# Mutational analysis of a minibinder against a CobE/GbiG domain

The target is a CobE/GbiG C-terminal domain-containing protein from Ectothiorhodospira.

Target sequence: MPECPLPPLCPSSDSPGLLVGLGCQRNLSRETLEAALREALGRVGACLEAVVVLATLDARAREPAITTLASERGWAVHAYPSEALAGVHVPHPSERLRQLTGTASVAEAAAILASGAGQGRMILEKYPYRGADGGHVTVAIVQLNPSCVSEGP

Starting minibinder: MLLSPEEFRELAEELWEDNPFFFDYEPLAERVLGGLSPEEAEEALEEEERRARESEEEEEEEEQGIRIFRQLLRQYRPA

Co-folded model of the target and the binder:
Amino acid sequence: MPECPLPPLCPSSDSPGLLVGLGCQRNLSRETLEAALREALGRVGACLEAVVVLATLDARAREPAITTLASERGWAVHAYPSEALAGVHVPHPSERLRQLTGTASVAEAAAILASGAGQGRMILEKYPYRGADGGHVTVAIVQLNPSCVSEGP
Amino acid sequence: MLLSPEEFRELAEELWEDNPFFFDYEPLAERVLGGLSPEEAEEALEEEERRARESEEEEEEEEQGIRIFRQLLRQYRPA
């Protein structure tokens, strides 16, 4: 099947957009970010056109790859501080690492927070991607609840 | 209780996957597994911590990520 020839994921009036949560290293290349997004969206049968928000940690929201791609695509970028992300219940917490340190998945937590009152549905859980240049990014995708989107700035 | 090389590698990978931070832990973790001493690894972390404090855009969890990796190093038993 070719890529998405029509609007993906239920194009009708109740077809919510997708929120993409990202956890990524510093200096991520635009090429690696775009490839990661296309692969992750492909896993859920979606295209870049279904995306409405990129969500990530405050420290990563300024990465040129993120700001450039979001600007080109018209996506909002939602940035969250670490304490907000830490309070989010995520599907795949590492129990061993939490016992040692108390860490949580940034990509999943950011996508959940961006969906609002927790009414979005996670359709892609922690999806790690390594680009050809060695760059690392983790992607998660939440299917957006329309009422949560109206809470924008 | 000390971490085996396999456990250390696994936890370092999970840290990156869950919390990719300012500092890319995987290259340092591989050097440690290849024989870099804990003291040398600590010096590398201290250097990265100083760089993080000098950045206007660094957030507390980037420094926290360095602290977490330091905890893993303290529990790793080099061969």
């Amino acid at each position: 099947m070719p890529e998405c020839p029509l609007p993906p994921l239920c194009p009708s009036s109740d077809s919510p957009g997708l929120l993409v949560g990202l956890g990524c290293q510093r200096n991520l290349s635009r090429e690696t970010l775009e490839a990661a997004l296309r692969e992750a969206l492909g896993r859920v049968g979606a295209c870049l056109e279904a995306v409405v928000v990129l969500a990530t940690l405050d420290a990563r929201a300024r990465e040129p790859a993120i700001t450039t791609l979001a600007s080109e695509r018209g996506w909002a970028v939602h940035a969250y501080p670490s304490e907000a992300l830490a309070g989010v219940h995520v599907p795949h917490p590492s129990e061993r690492l939490r016992q040692l340190t108390g860490t949580a998945s940034v990509a999943e937590a950011a996508a959940i927070l961006a969906s609002g009152a927790g009414q979005g549905r996670m359709i892609l859980e922690k999806y790690p991607y390594r680009g050809a240049d060695g760059g690392h990014v983790t992607v998660a995708i939440v299917q957006l609840n329309p009422s949560c989107v109206s809470e924008g700035p | 209780m000390l971490l085996s090389p396999e456990e250390f590698r696994e936890l370092a990978e999970e840290l990156w996957e869950d919390n990719p931070f300012f500092f890319d832990y995987e290259p340092l973790a591989e050097r440690v597994l290849g024989g870099l001493s804990p003291e040398e690894a600590e010096e590398a972390l201290e250097e990265e911590e100083r760089r993080a404090r000098e950045s206007e855009e660094e957030e507390e969890e980037e420094e926290q990520g360095i602290r977490i990796f330091r905890q893993l190093l303290r529990q790793y038993r080099p061969a």

All structures and binding changes described here are computed predictions, not measurements.

## Helix 1 and the adjoining loop

The first trial applies L15D and F22H to the starting design, the initial baseline. The binder's L15, in helix 1, rests against the target's L97, and its loop residue F22 against the target's R26. Predicted binding goes down. The variant cannot be placed reliably, so its contacts are unknown, but a carboxylate is plausibly a poor neighbour for leucine.

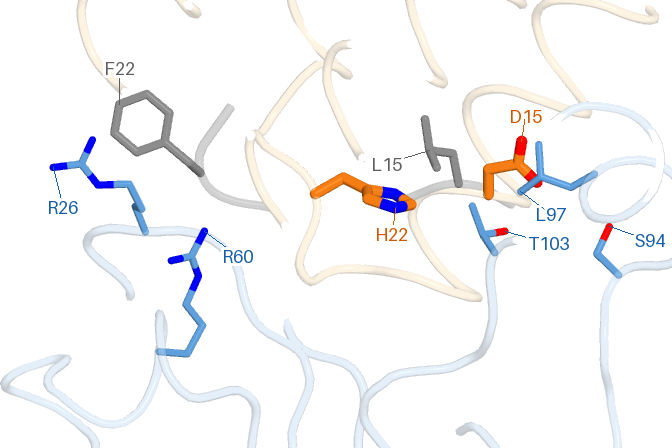
L15D and F22H, overlaid on the earlier pose near target L97 and R26, with old side chains gray, new ones orange and target residues blue. Dashes in these pictures mark polar contacts in a single prediction; only those that persist from model to model count as bonds in the text.

Trial 2 combines L11D and L15Y, replacing helix 1 leucines that lie against target R96 and L97 (L11) and L97 alone (L15). With these mutations, predicted affinity stays about the same. D11 forms a salt bridge with target R96, while Y15 contacts target L97 and T101. Position 15 seems to accept a larger side chain that retains a nonpolar surface.

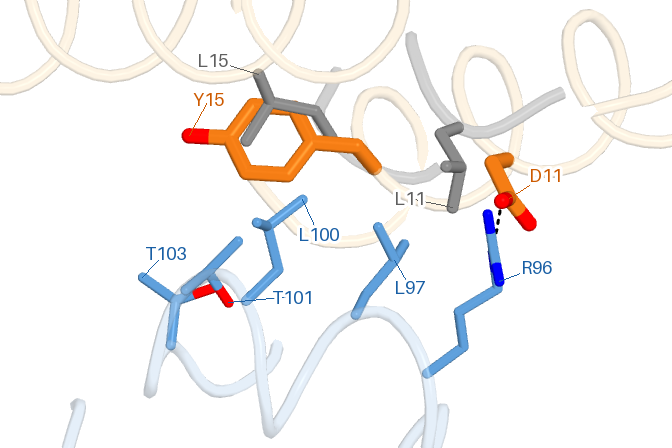
L11D and L15Y beside target R96, L97 and T101.

Trial 3 introduces E14L and D18A in helix 1. E14 hydrogen-bonds to target S94; D18 contacts target S105, pairs backbone to backbone with V106 and forms a salt bridge with K126. Here the mutations lower predicted binding. No dependable pose emerges, although the loss of both polar side chains is a reasonable explanation.

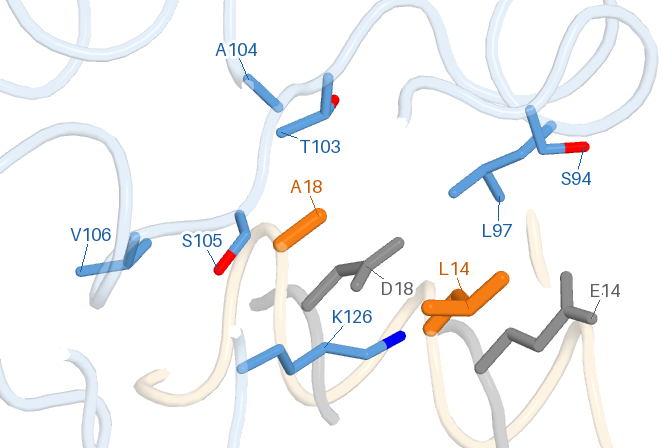
E14L and D18A near target S94, S105, V106 and K126.

## The two loops and helix 4

Trial 4 mutates two loop residues, F21E and E59D. F21 makes a backbone hydrogen bond to target R60, and E59 lies against target A59. The prediction places this variant far above the baseline. E21 keeps the backbone bond and settles against target L57 and R60, while D59 forms salt bridges with target R26 and R60. Acidic groups probably suit this arginine-rich patch, though neither mutation can be credited alone. Both are carried forward as the new baseline.

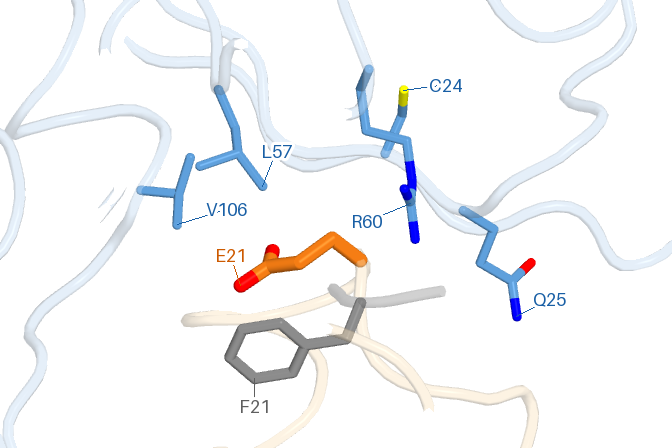
F21E beside target L57 and R60.

Trial 5, D18T with D59I, replaces the aspartates that engage target S105, V106 and K126 (D18) and R26 and R60 (D59). This variant is predicted to bind far less tightly than the baseline. T18 still contacts target S105, but has only a hydrogen bond to K126 and loses the backbone pairing with V106. I59 finds no lasting partner. Removing charge opposite two basic sites probably accounts for the decline.

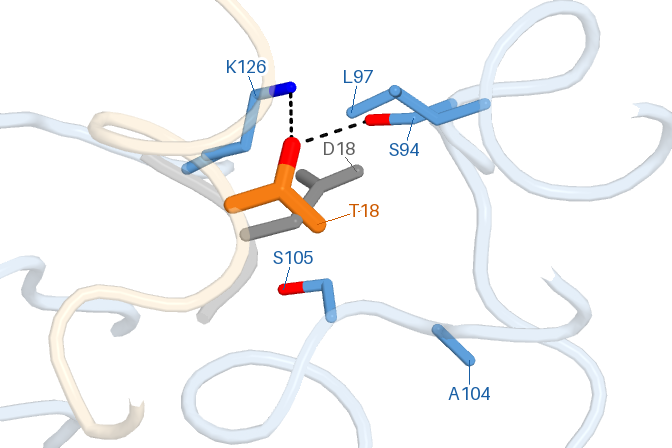
D18T near target S105 and K126.

Trial 6 makes Q64I and Q71P in helix 4, where Q64 grazes target T101 and Q71 grazes target L100. The result is a predicted loss of affinity. Both replacements remain marginal, I64 near target S82 and P71 near L100, while the binder's N19 loses a hydrogen bond to target T103 and its E57 a salt bridge with target R26. Proline may distort the helix and shift contacts elsewhere.

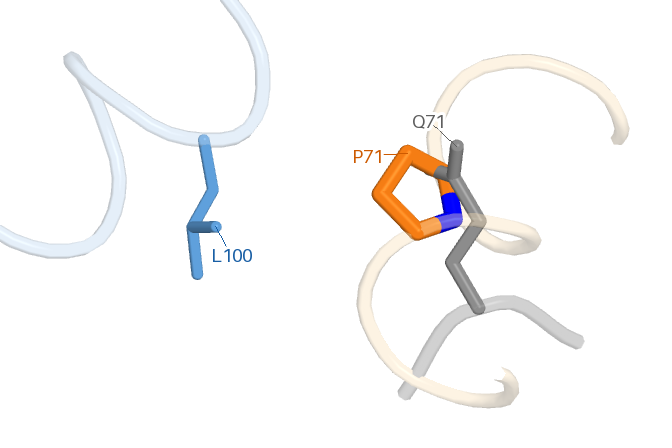
Q71P next to target L100.

Trial 7 pairs the loop mutations E21K and E57A. E21 lies against target L57 and R60, and the binder's E57 is paired with target R26. Predicted binding drops sharply. K21 retains the L57 contact and backbone bond but no longer rests against R60, and A57 has no consistent contact. Adding a positive charge and removing two negative ones is likely unfavorable beside these arginines.

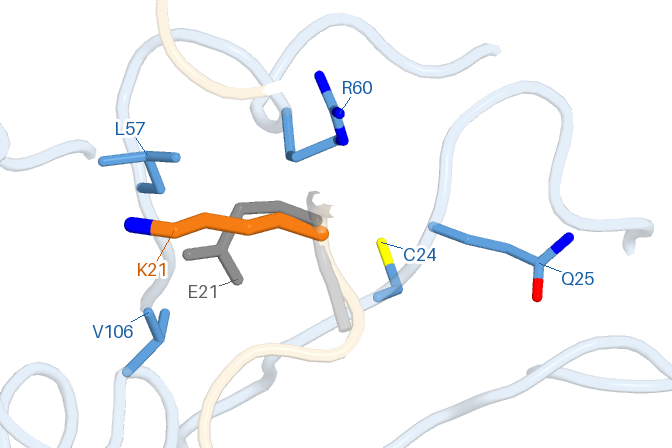
E21K beside target L57 and R60.

Trial 8 introduces N19H and F23G in the loop after helix 1. N19 hydrogen-bonds to target T103, whereas F23 has no regular partner. With this pair, affinity is expected to increase. H19 fits against target T101 and T103, hydrogen-bonding to T101 and to the T103 backbone; G23 stays out of contact. A ring that both packs and hydrogen-bonds seems suited to these threonines, although glycine may also help the loop turn. Both mutations join the baseline.

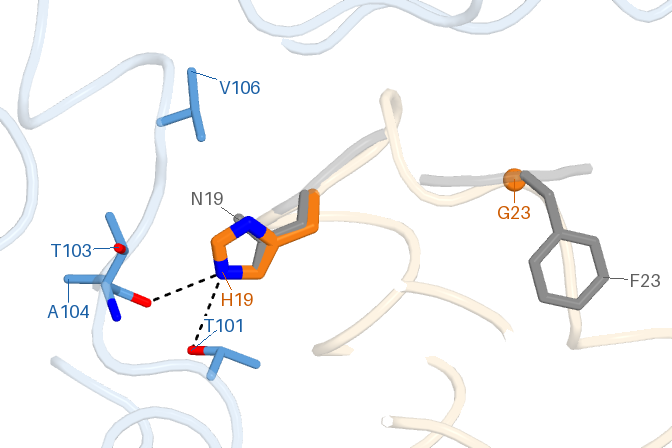
N19H and F23G, with target T101, T103, A104 and V106.

## Positions 18 to 22 and their partners across the binder

Trial 9 combines D18G and D59E. D18 now touches target L97 as well as S105, V106 and K126, while D59 bridges target R26 and R60. Here predicted binding falls. G18 keeps only the backbone pairing with V106, and E59 engages R26 but not R60. The missing side chain at position 18 is a likely cause, since backbone pairing cannot replace its packing and charge.

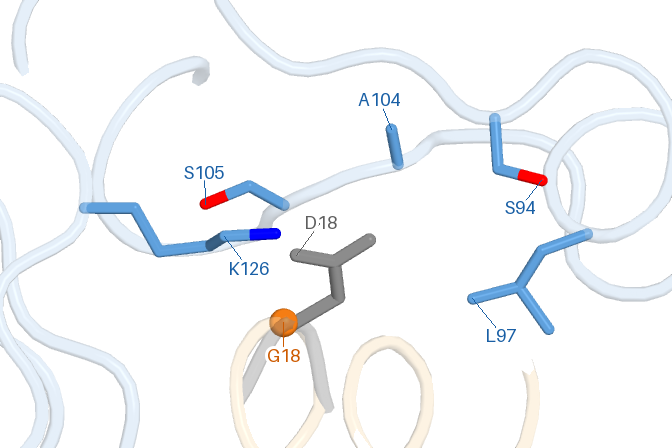
D18G near target L97, S105 and K126.

Trial 10 applies P20Q and E21L. The binder's P20 nestles against target G23, C24 and H136, and E21 against target L57 and R60. The variant is predicted to lie far below the baseline, and its placement is uncertain. Proline may be needed to shape the loop against this strand surface, and leucine also removes the charge beside R60.

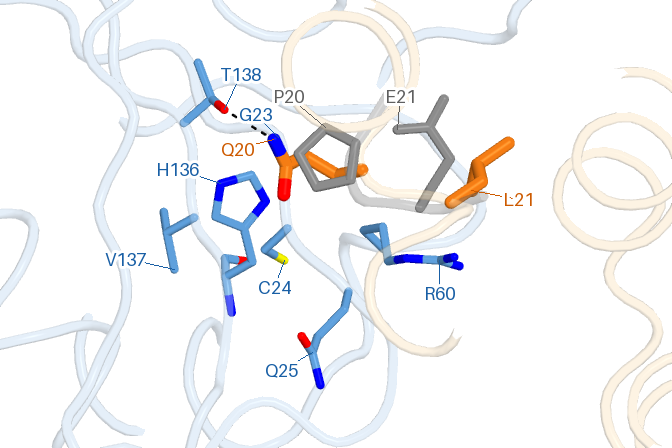
P20Q and E21L near target G23, C24, R60 and H136.

Trial 11 again makes D59E, replacing the partner of target R26 and R60, now with Q75G at a helix 4 residue that skims target L100. The variant is predicted to bind about as tightly as the baseline. E59 only brushes R26, G75 has no stable contact, and the binder's E7 gains a salt bridge with target R96. Either acid thus seems acceptable at position 59, even without the specific salt bridges, which points toward D18G as the main liability in trial 9.

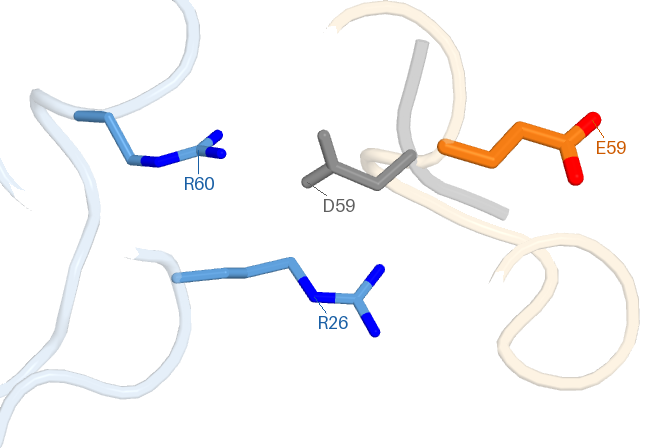
D59E beside target R26 and R60.

Trial 12 makes D18H and F22N. D18 contacts target L97, S105, V106 and K126, and F22 now rests on target T101. The prediction is a large loss of affinity. H18 reaches the same four residues but forms no salt bridge with K126, and N22 loses hold of the target. Filling the site at position 18 may be insufficient without a negative charge, though the lost phenyl ring could also matter.

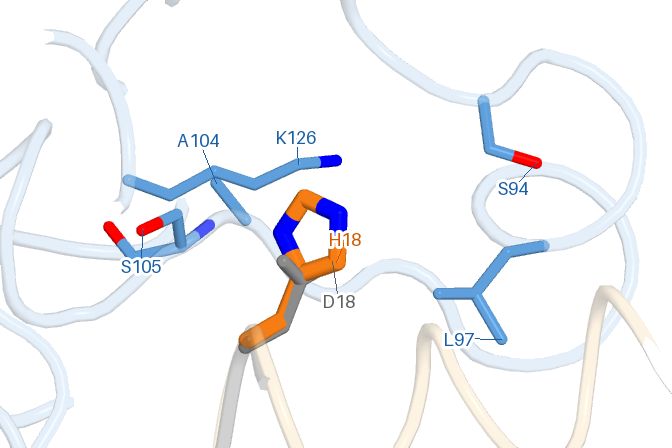
H18 from the D18H mutation near target L97, S105 and K126.

Trial 13 combines H19V and D59Y, replacing the residues that engage target T101 and T103 (H19) and R26 and R60 (D59). Predicted binding goes down steeply. V19 makes only glancing contact with target T103, A104 and V106, and Y59 has no steady partner. Valine cannot supply histidine's side-chain hydrogen bonds, nor tyrosine a negative charge, and both deficits may contribute.

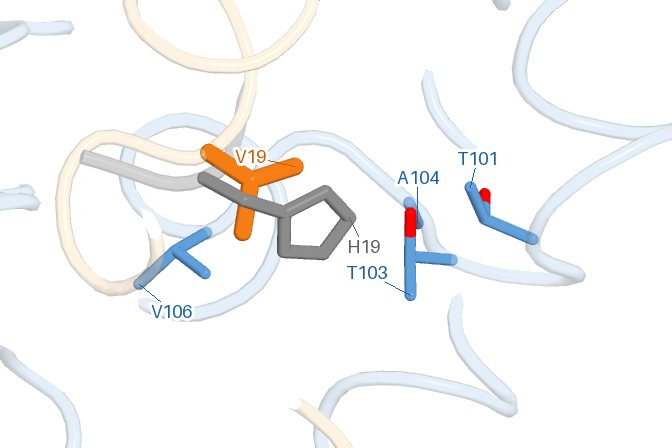
H19V near target T101, T103, A104 and V106.

## Helices 1 and 4 and neighbouring loop residues

Trial 14 introduces E17K in helix 1 and L72F in helix 4. E17 forms a salt bridge with target K126, rests on P128 and makes a backbone hydrogen bond to T138; L72 lightly touches target L100. With these mutations, affinity is expected to stay level. K17 loses the salt bridge but keeps the other contacts. F72 leans on target L100 while the binder's I68 and Q71 leave it. Charge at position 17 seems dispensable, perhaps because D18 also pairs with target K126.

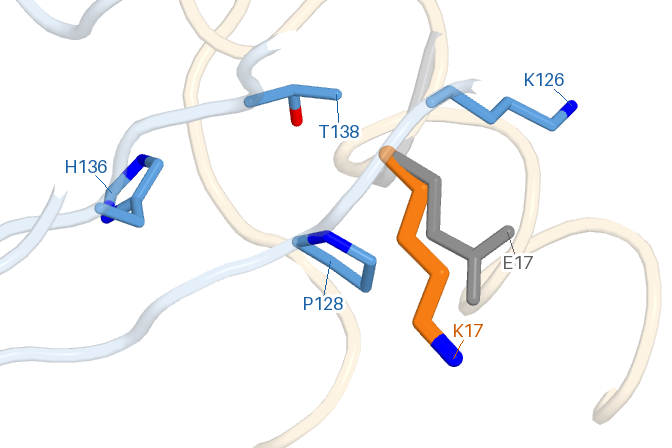
E17K beside target K126, P128 and T138.

Trial 15 makes M1N and L11H. The terminal M1 grazes target R96, and L11 lies against the same arginine. Here predicted binding holds steady. N1 and H11 reproduce those contacts, suggesting that this edge of the interface asks little of side-chain chemistry.

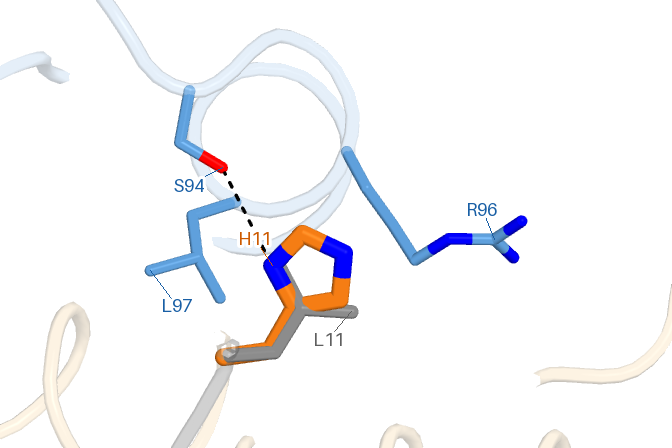
L11H near target S94, R96 and L97.

Trial 16 pairs P20E with E62Y. P20 sits against target G23, C24 and H136, while E62, in helix 4, has slight contact with target R26 and R60. The prediction places the variant far below the baseline, with no trustworthy pose. As in trial 10, a longer, polar residue replaces proline, so loss of loop shape or fit is a plausible shared cause.

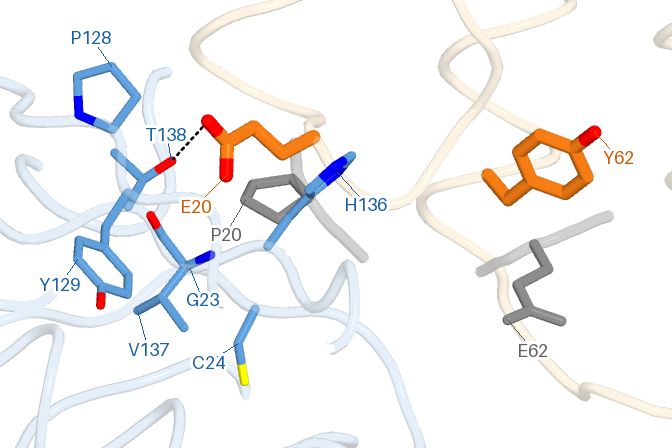
P20E and E62Y, with target G23, C24, H136 and T138.

Trial 17 applies L11E and E62Q, at residues that contact target R96 (L11) and skim R26 and R60 (E62). The variant is predicted to bind about as tightly as the baseline. E11 keeps the R96 contact and takes over the hydrogen bond to target S94 from the binder's E14, which instead pairs with target K126. Q62 makes no sustained contact. Both positions appear permissive, adding to the suspicion that P20E drives the preceding result.

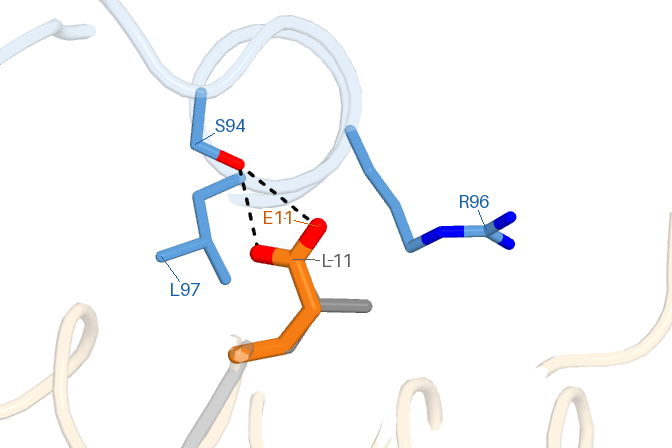
L11E beside target S94 and R96.

## The interface as a whole

The best design is the trial 8 variant, carrying N19H, F21E, F23G and E59D. It is predicted to bind far better than the starting design, with a confidently modelled interface.

Final sequence: MLLSPEEFRELAEELWEDHPEFGDYEPLAERVLGGLSPEEAEEALEEEERRARESEEEDEEEEQGIRIFRQLLRQYRPA

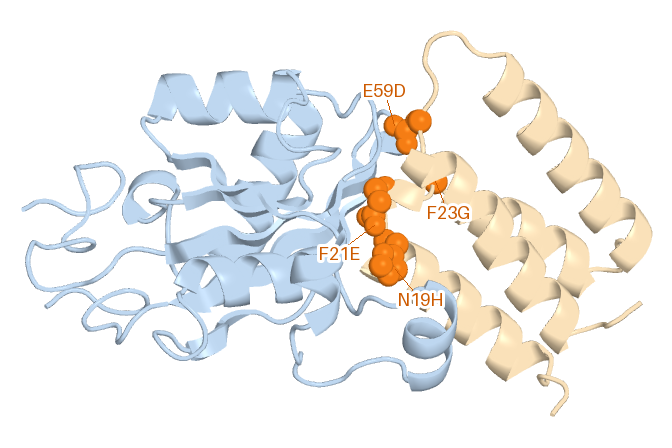
The final complex, with the target pale blue, the binder pale orange and the side chains that differ from the start as orange spheres.

Because every trial changes two residues, preferences at single positions remain inferences. The predictions favor an interface centred on binder residues 18 to 21: aspartate at 18 for target K126, histidine at 19 for target T101 and T103, proline at 20 against target G23, C24 and H136, and glutamate at 21 beside target R60. They also favor acids at binder positions 57 and 59, facing the target's R26 and R60 patch, and a side chain with nonpolar surface at 15 against target L97. Binder positions 1, 11, 17, 72 and 75 tolerate the substitutions tried, as does 62 with glutamine.

The predictions argue against removing the charge at binder position 18 or 59, replacing P20, or putting valine at 19 or lysine at 21 and, more tentatively, against aspartate at 15 or proline within helix 4.